An arginine on a helix of the target, an immunity protein 63 domain-containing protein from Lactiplantibacillus, meets both a strand and a helix of a 72-residue minibinder. Every structure and outcome here is computed; none comes from an experiment.

Target: MFKLSTEDLKIYILERVSRLGNINIKEYNFLENKHGSEDGFYIYSDGQRYHFVYSERGTENKHNVTDNLFEIAYWVISSITDTLAIRYVRTRVLPNQSQRKIIFDKKLSLLSIVGENYKKAGEIEISEILKTSPL

Starting binder: MIEKDVFTLEIYLGDKLLDVIHLIVVAKSKSIKEGKKQARKVVKEWEKKYGKKFPYKVFLGLDDNPTEIPVK

Backbone model:
């Protein structure tokens, strides 16, 4: 199966992100982070596989690799929707209360706006989390 | 007048955020120390409940750019 170029991958993913509205994606870079690069997320294609990298303080903390277009898109969209769900609860003070259900419900709502297949992937991910850390 | 500081506790499983908990601290001069203490207490209760360790972060404030408080 042909792999998208990094530029085509960017177009594919950002069109989907745009369904959420005007989202700040300054921390998401569609290029390989080769040398002492700034902090942030890096998303690129090497022609055989897609890469999702997180770098902080010159250290690569996450490097996920896949040959699946949906999966690389999901990783990026999931990261963005996590950030949005967290911001949602930060302004809704419920002192000394767990907000896990609110965060998960908000994330699934955001994923649904992107697409039903993204919502379904989110449901699976949350189900796995809940198997080892029930509400 | 009683001052209140709101701390935000973020609890993770690996690199995945699991929860955001707001902690209210009523202390005029030692609120950062008390906020860290309350956060650690909550995380220890989580560790007891689920039988595993949970990375966590603590922030002072509620806005989009709260100040992270080092926990180590």
């Amino acid at each position: 199966m042909f792999k998208l170029s990094t530029e085509d991958l960017k177009i594919y993913i950002l069109e989907r992100v745009s369904r959420l509205g005007n989202i700040n994606i300054k921390e998401y870079n569609f290029l390989e982070n080769k040398h002492g690069s700034e902090d942030g997320f890096y998303i690129y294609s090497d022609g055989q596989r897609y890469h999702f990298v997180y770098s902080e303080r010159g250290t690569e903390n996450k490097h996920n690799v896949t040959d699946n277009l949906f999966e690389i898109a999901y990783w990026v969209i999931s990261s963005i929707t996590d950030t949005l769900a967290i911001r949602y609860v930060r302004t809704r003070v419920l002192p000394n209360q767990s907000q896990r259900k609110i965060i998960f419900d908000k994330k699934l709502s955001l994923l649904s706006i992107v697409g039903e297949n993204y919502k379904k992937a989110g449901e699976i991910e949350i189900s796995e989390i809940l198997k080892t850390s029930p509400l | 007048m009683i001052e209140k500081d709101v701390f935000t506790l973020e609890i993770y499983l690996g690199d995945k955020l699991l929860d955001v908990i707001h902690l209210i601290v009523v202390a005029k001069s030692k609120s950062i120390k008390e906020g860290k203490k309350q956060a650690r207490k909550v995380v220890k209760e989580w560790e007891k409940k689920y039988g595993k360790k949970f990375p966590y972060k603590v922030f002072l404030g509620l806005d989009d750019n709260p100040t992270e408080i080092p926990v180590k």

That arginine is Arg100. Mutations always belong to the binder, and each candidate is compared with the reference, the best design so far.

## Candidate 1: E10S

Problem: Does E10S lose affinity for the target?

Solution: Yes, predicted affinity falls. Glu10, on the binder's first strand, forms a salt bridge with target Arg90. Serine is short and neutral, so losing that bridge is the likely cost, although the candidate cannot be reliably placed on the target.

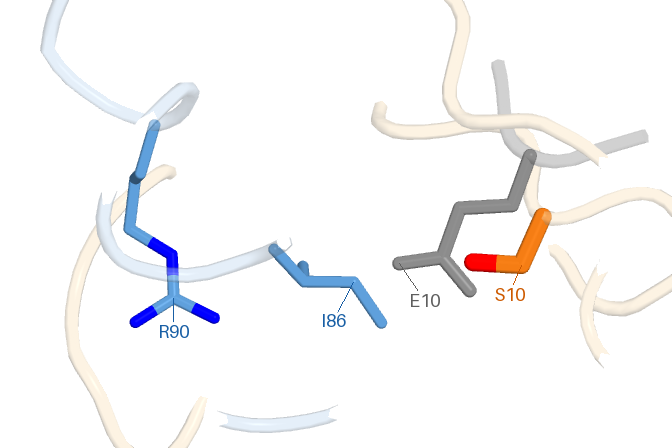
E10S near target Ile86 and Arg90, with the old side chain gray, the new one orange and target residues blue. Here and below, any dashes link polar atoms that lie close in one sampled model; some don't hold up in repeat predictions, and the text doesn't count them.

## Candidate 2: K16H

Problem: Does K16H bind more tightly or more loosely than the reference?

Solution: Far more loosely, by prediction. Lys16, on the binder's second strand, pairs with target Asp82 and Glu125 and rests against Ile129. The new pose is uncertain, but shorter, mostly neutral histidine probably cannot sustain such salt bridges.

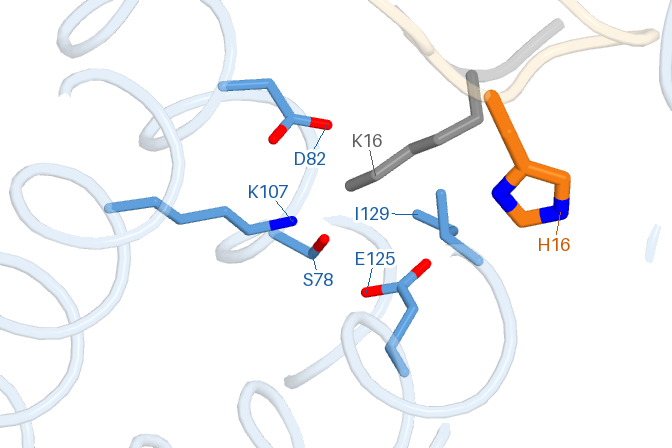
K16H with target Asp82, Lys107, Glu125 and Ile129.

## Candidate 3: D19Y

Problem: Is D19Y better, worse or a tie?

Solution: Predicted to be much worse. Asp19, on the binder's second strand, hydrogen-bonds to target Ser98 and the backbone of Gln99 and Arg100. Bulky tyrosine presumably cannot reproduce this compact network, and no dependable pose emerges.

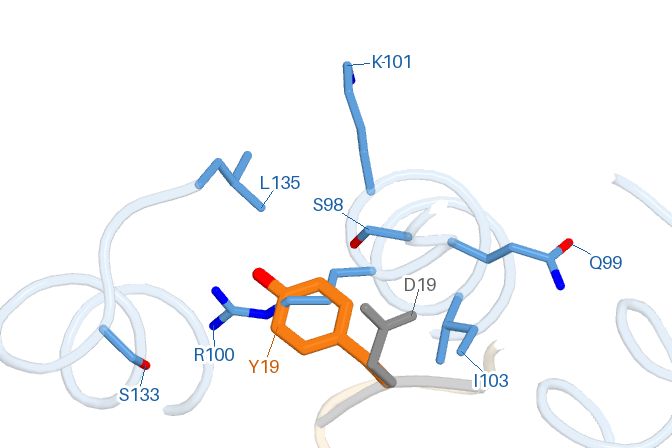
D19Y laid onto the earlier design's pose, beside target Ser98, Gln99 and Arg100.

## Candidate 4: D15E+H22R+L23Q

Problem: Is D15E+H22R+L23Q an upgrade?

Solution: No, a predicted downgrade. Binder loop residue Asp15 pairs with target Lys62. On the binder's second strand, His22 lies against target Arg90 and Val93, while Leu23 grazes target Asn96. A new arginine might repel Arg90, but the placement is unresolved and no mutation is isolated.

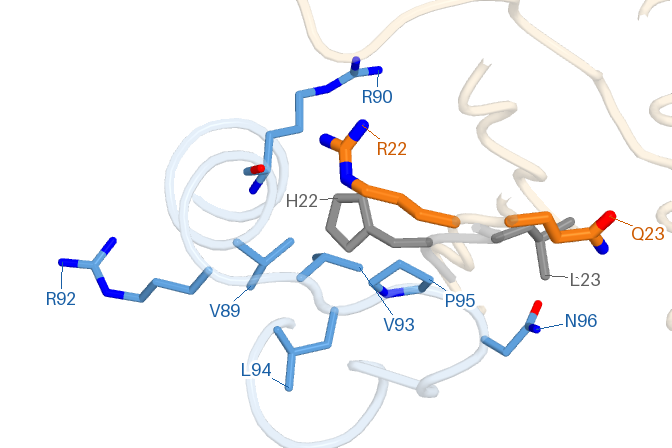
H22R+L23Q near target Arg90, Val93 and Asn96.

## Candidate 5: L13R

Problem: Does L13R strengthen the binder's hold?

Solution: No, modelled binding gets much weaker. Leu13, on the binder's first strand, only brushes target Thr132, and the candidate has no trustworthy pose. The contacts do not explain this loss.

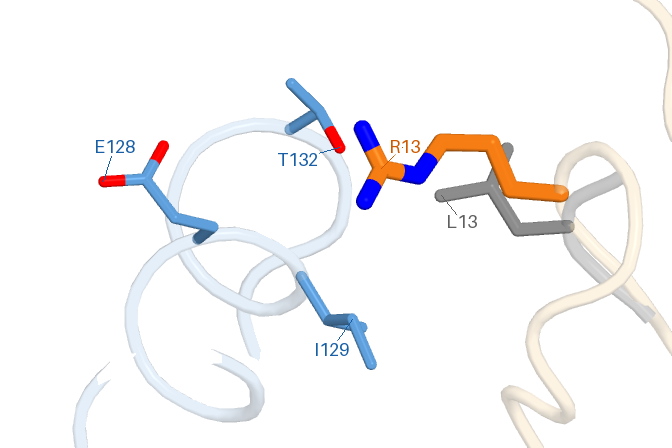
L13R with target Glu128, Ile129 and Thr132.

## Candidate 6: H22N

Problem: Is H22N favourable for binding?

Solution: Yes, it is predicted to be favourable and becomes the reference. Asparagine keeps the backbone hydrogen bond with target Asn96 but drops histidine's contacts with Arg90, Val93 and Gln99. Binder Glu10, Asp15 and Lys16 settle against target Ile86, Lys62 and Glu125, respectively. Lys16 loses its bridge to target Asp82 but escapes the like charge of Lys107. The smaller side chain may let the binder seat better.

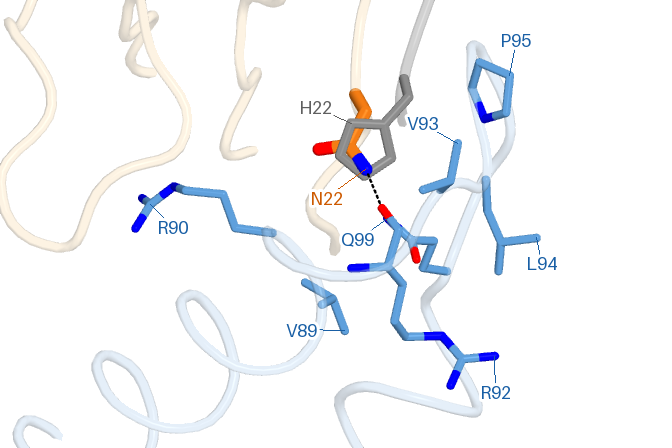
H22N among target Arg90, Val93, Leu94 and Gln99.

## Candidate 7: L23R

Problem: Does L23R cost affinity?

Solution: Yes, predicted affinity drops sharply. Binder Leu23 has only marginal contact with target Asn96, and the candidate's position is unclear, so the contacts offer no explanation.

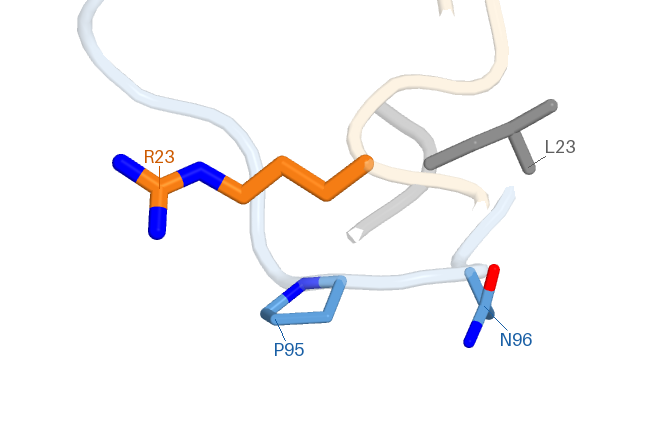
L23R beside target Pro95 and Asn96.

## Candidate 8: Y12L

Problem: Is binding tighter or looser with Y12L?

Solution: It is expected to be far looser. Tyr12, on the binder's first strand, just skims target Ile86, yet leucine leaves no convincing pose. That faint contact cannot account for the result.

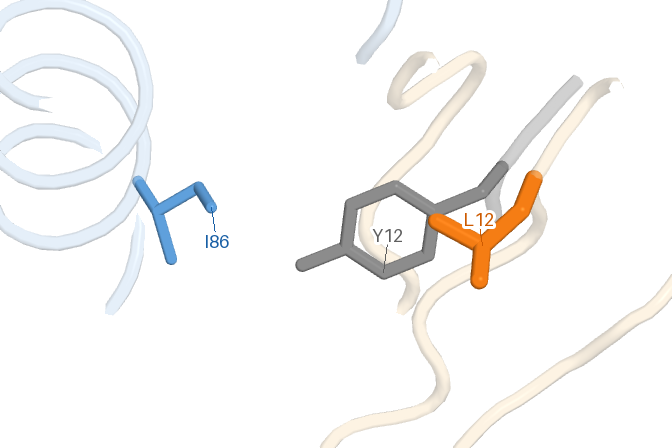
Y12L near target Ile86.

## Candidate 9: I21R+Y50H+L62D

Problem: Which tag fits I21R+Y50H+L62D: better, worse or tie?

Solution: Worse, by a wide computed margin. Binder strand residue Ile21 lines the target's Asn96 to Ser98 loop. Binder helix residue Tyr50 hydrogen-bonds to target Arg100 and Pro134, and binder loop residue Leu62 leans on target Arg90. Charges at two packing positions may hurt, but without a reliable pose or separate tests, the cause stays open.

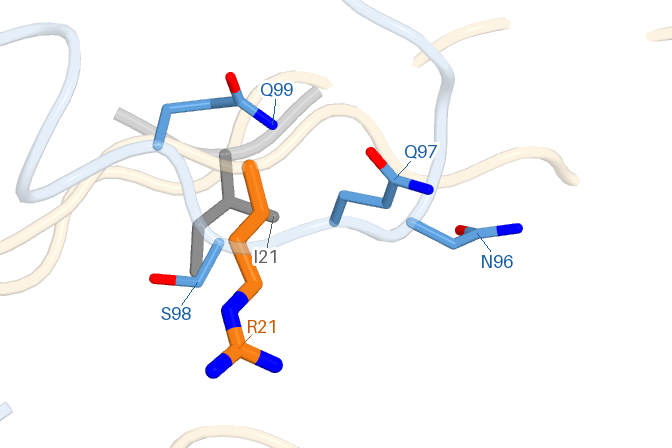
I21R with target Asn96, Gln97, Ser98 and Gln99.

## Candidate 10: T8D+Y12H+D63E

Problem: Does T8D+Y12H+D63E count as an upgrade?

Solution: No, a large predicted downgrade. On the binder's first strand, Thr8 and Tyr12 lightly touch target Arg90 and Ile86, respectively. Binder loop residue Asp63 hydrogen-bonds to Arg90 through its backbone. The new arrangement is uncertain, and these contacts single out no culprit.

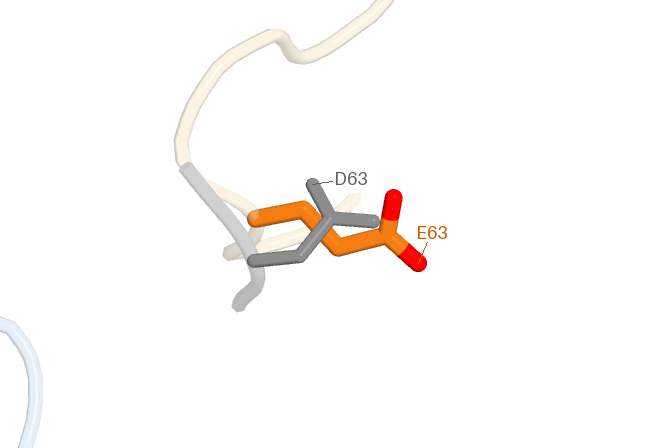
D63E, with no target residue close enough to draw.

## Candidate 11: L18R+I21L+K57E

Problem: Does L18R+I21L+K57E strengthen binding?

Solution: No, predicted binding is far weaker. Leu18, on the binder's second strand, touches target Ile129 and hydrogen-bonds to Arg100 through its own backbone. Binder Ile21 lines the target's Asn96 loop, while third-strand Lys57 scarcely reaches target Tyr54 and Glu56. Arginine beside Arg100 could be repulsive, but the pose is unsettled and any of the mutations may contribute.

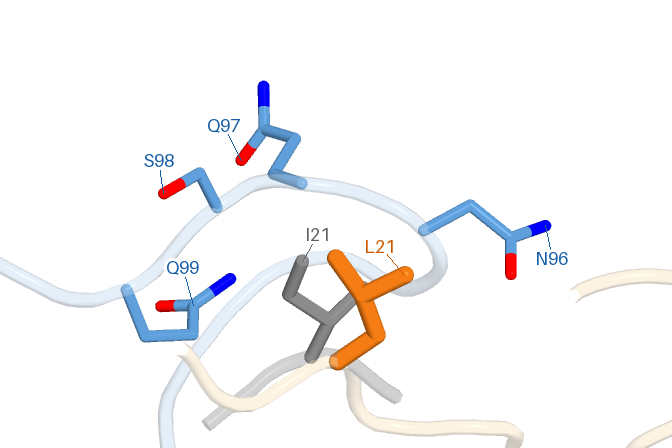
I21L with target Asn96, Gln97, Ser98 and Gln99.

## Candidate 12: T8W

Problem: Is T8W a favourable change?

Solution: No, it is computed to be strongly unfavourable. Binder Thr8 makes only glancing contact with target Arg90. Tryptophan may be too bulky here, though there is no dependable pose to confirm crowding.

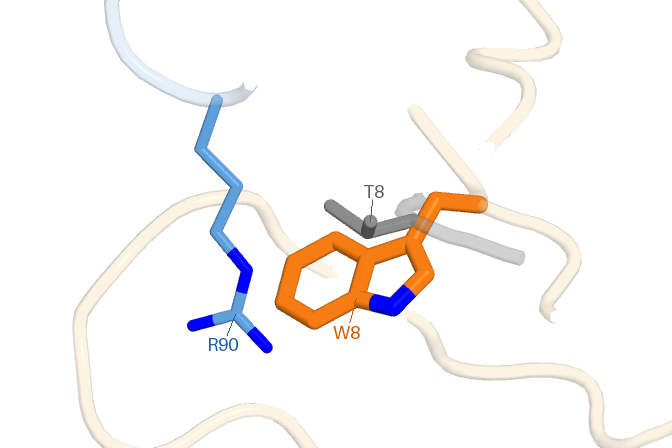
T8W beside target Arg90.

## Candidate 13: I24A

Problem: Does I24A lose affinity?

Solution: Yes, the predicted loss is large. Ile24, on the binder's second strand, nestles against target Pro95. Alanine keeps the backbone hydrogen bond to target Asn96 but gives up that packing, suggesting that the nonpolar contact is an anchor. Farther away, binder Asp15 loses its salt bridge with target Lys62.

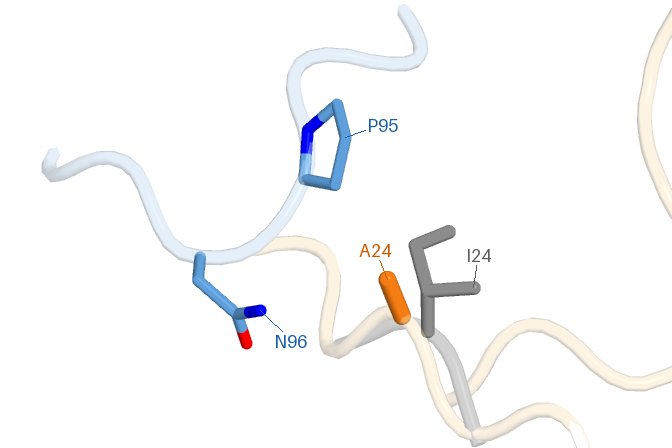
I24A near target Pro95 and Asn96, with the old binder laid onto the new pose.

## Candidate 14: L18Q

Problem: Does L18Q bind more tightly or more loosely?

Solution: More tightly, by prediction, so it joins H22N in the reference. Glutamine keeps the backbone bond to target Arg100 and trades leucine's contact with Ile129 for hydrogen bonds to Arg100 and Ser133. A neutral amide, able to donate and accept, seems to suit these polar neighbours. Binder Thr8 also gains a hydrogen bond to target Arg90.

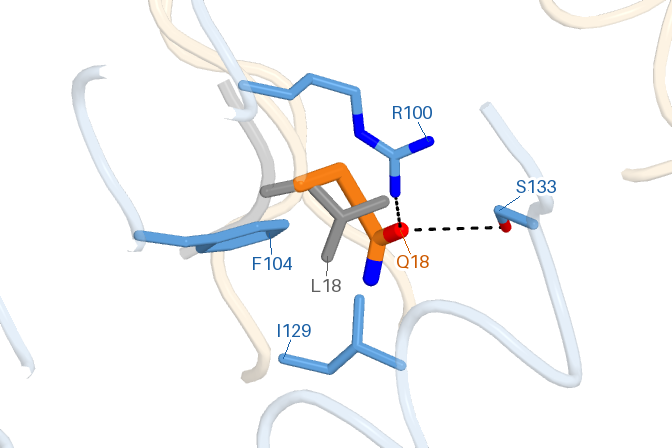
L18Q among target Arg100, Phe104, Ile129 and Ser133.

## Candidate 15: V20I

Problem: Is V20I better, worse or tied?

Solution: Far worse in the prediction. Val20, on the binder's second strand, fits among target Ile86, Val89 and Ile103, with its backbone bonded to Gln99. The candidate cannot be placed with confidence; this hydrophobic pocket may lack room for one more carbon.

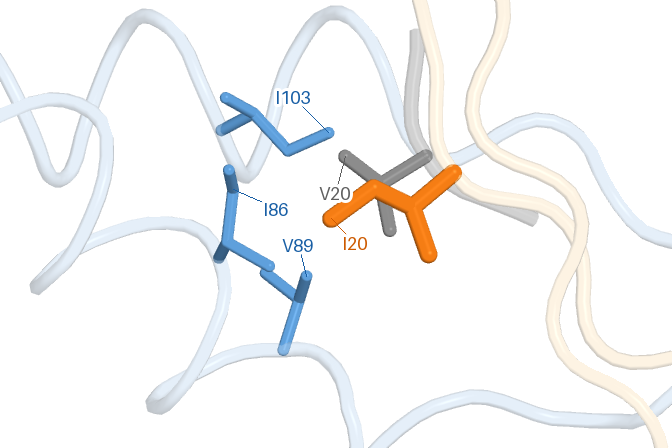
V20I with target Ile86, Val89 and Ile103.

## Candidate 16: T8N+I21V+L62Q

Problem: Is T8N+I21V+L62Q an upgrade?

Solution: Yes, a predicted upgrade, and all three enter the reference. Binder Asn8 rests against target Arg90 in place of threonine's hydrogen bond. The smaller Val21 keeps target Asn96 but releases Gln97 and Ser98, while Gln62 meets target Val93 more fully than leucine. Binder Asn22 exchanges a hydrogen bond to target Val89 for bonds to Gln99 and the Leu94 backbone. A better fit along this loop is plausible, but no single mutation earns the credit.

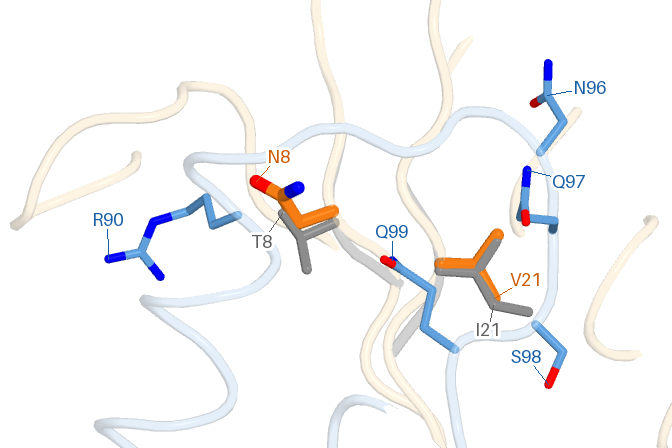
I21V+T8N with target Arg90, Asn96, Gln97 and Ser98.

## Candidate 17: Y50N

Problem: Does Y50N strengthen the binder's grip?

Solution: No, modelled binding weakens. Binder Tyr50 hydrogen-bonds to target Arg100 and the Pro134 backbone, and lies against Ser133 and Pro134. Asparagine only grazes the target's tail, probably because it lacks the ring's reach and surface.

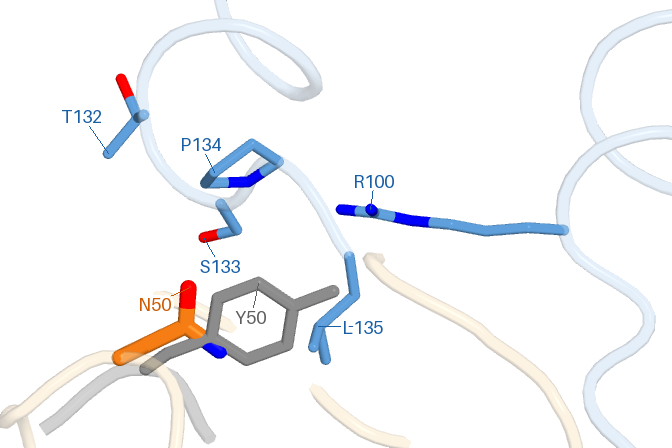
Y50N near target Arg100, Ser133 and Pro134.

## What the target wants

The best design is candidate 16, carrying T8N+L18Q+I21V+H22N+L62Q. It is predicted to be far better than the start, with a confidently modelled interface.

Final binder: MIEKDVFNLEIYLGDKLQDVVNLIVVAKSKSIKEGKKQARKVVKEWEKKYGKKFPYKVFLGQDDNPTEIPVK

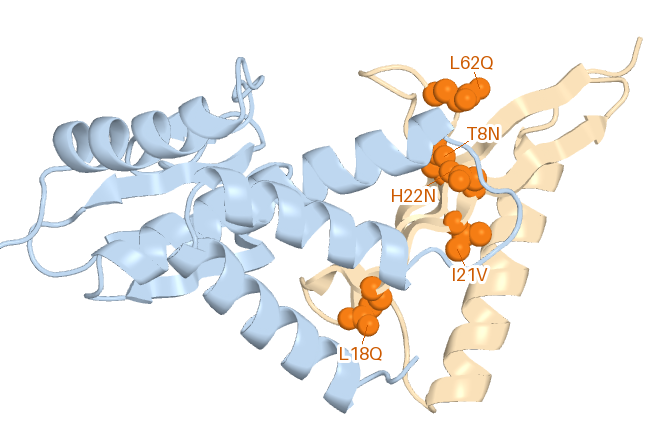
The final complex, with the target pale blue, the binder pale orange and side chains that differ from the start as orange spheres.

The predictions favour a binder strand whose backbone hydrogen-bonds to target Asn96, Gln99 and Arg100. Along it, they favour Lys16 facing target Glu125, neutral Gln18 and compact Asp19 around target Arg100, Val20 in the hydrophobic pocket, a small amide at 22, and Ile24 against target Pro95.

Elsewhere on the binder, they favour keeping Glu10 and the long aromatic Tyr50, while Asn8, Val21 and Gln62 are supported only as a group. They disfavour extra bulk at 19 or 20, tryptophan at 8, and shorter side chains at 10, 16, 24 or 50. They also favour retaining Tyr12, Leu13 and Leu23, where the replacements tried fare poorly despite little initial contact with the target.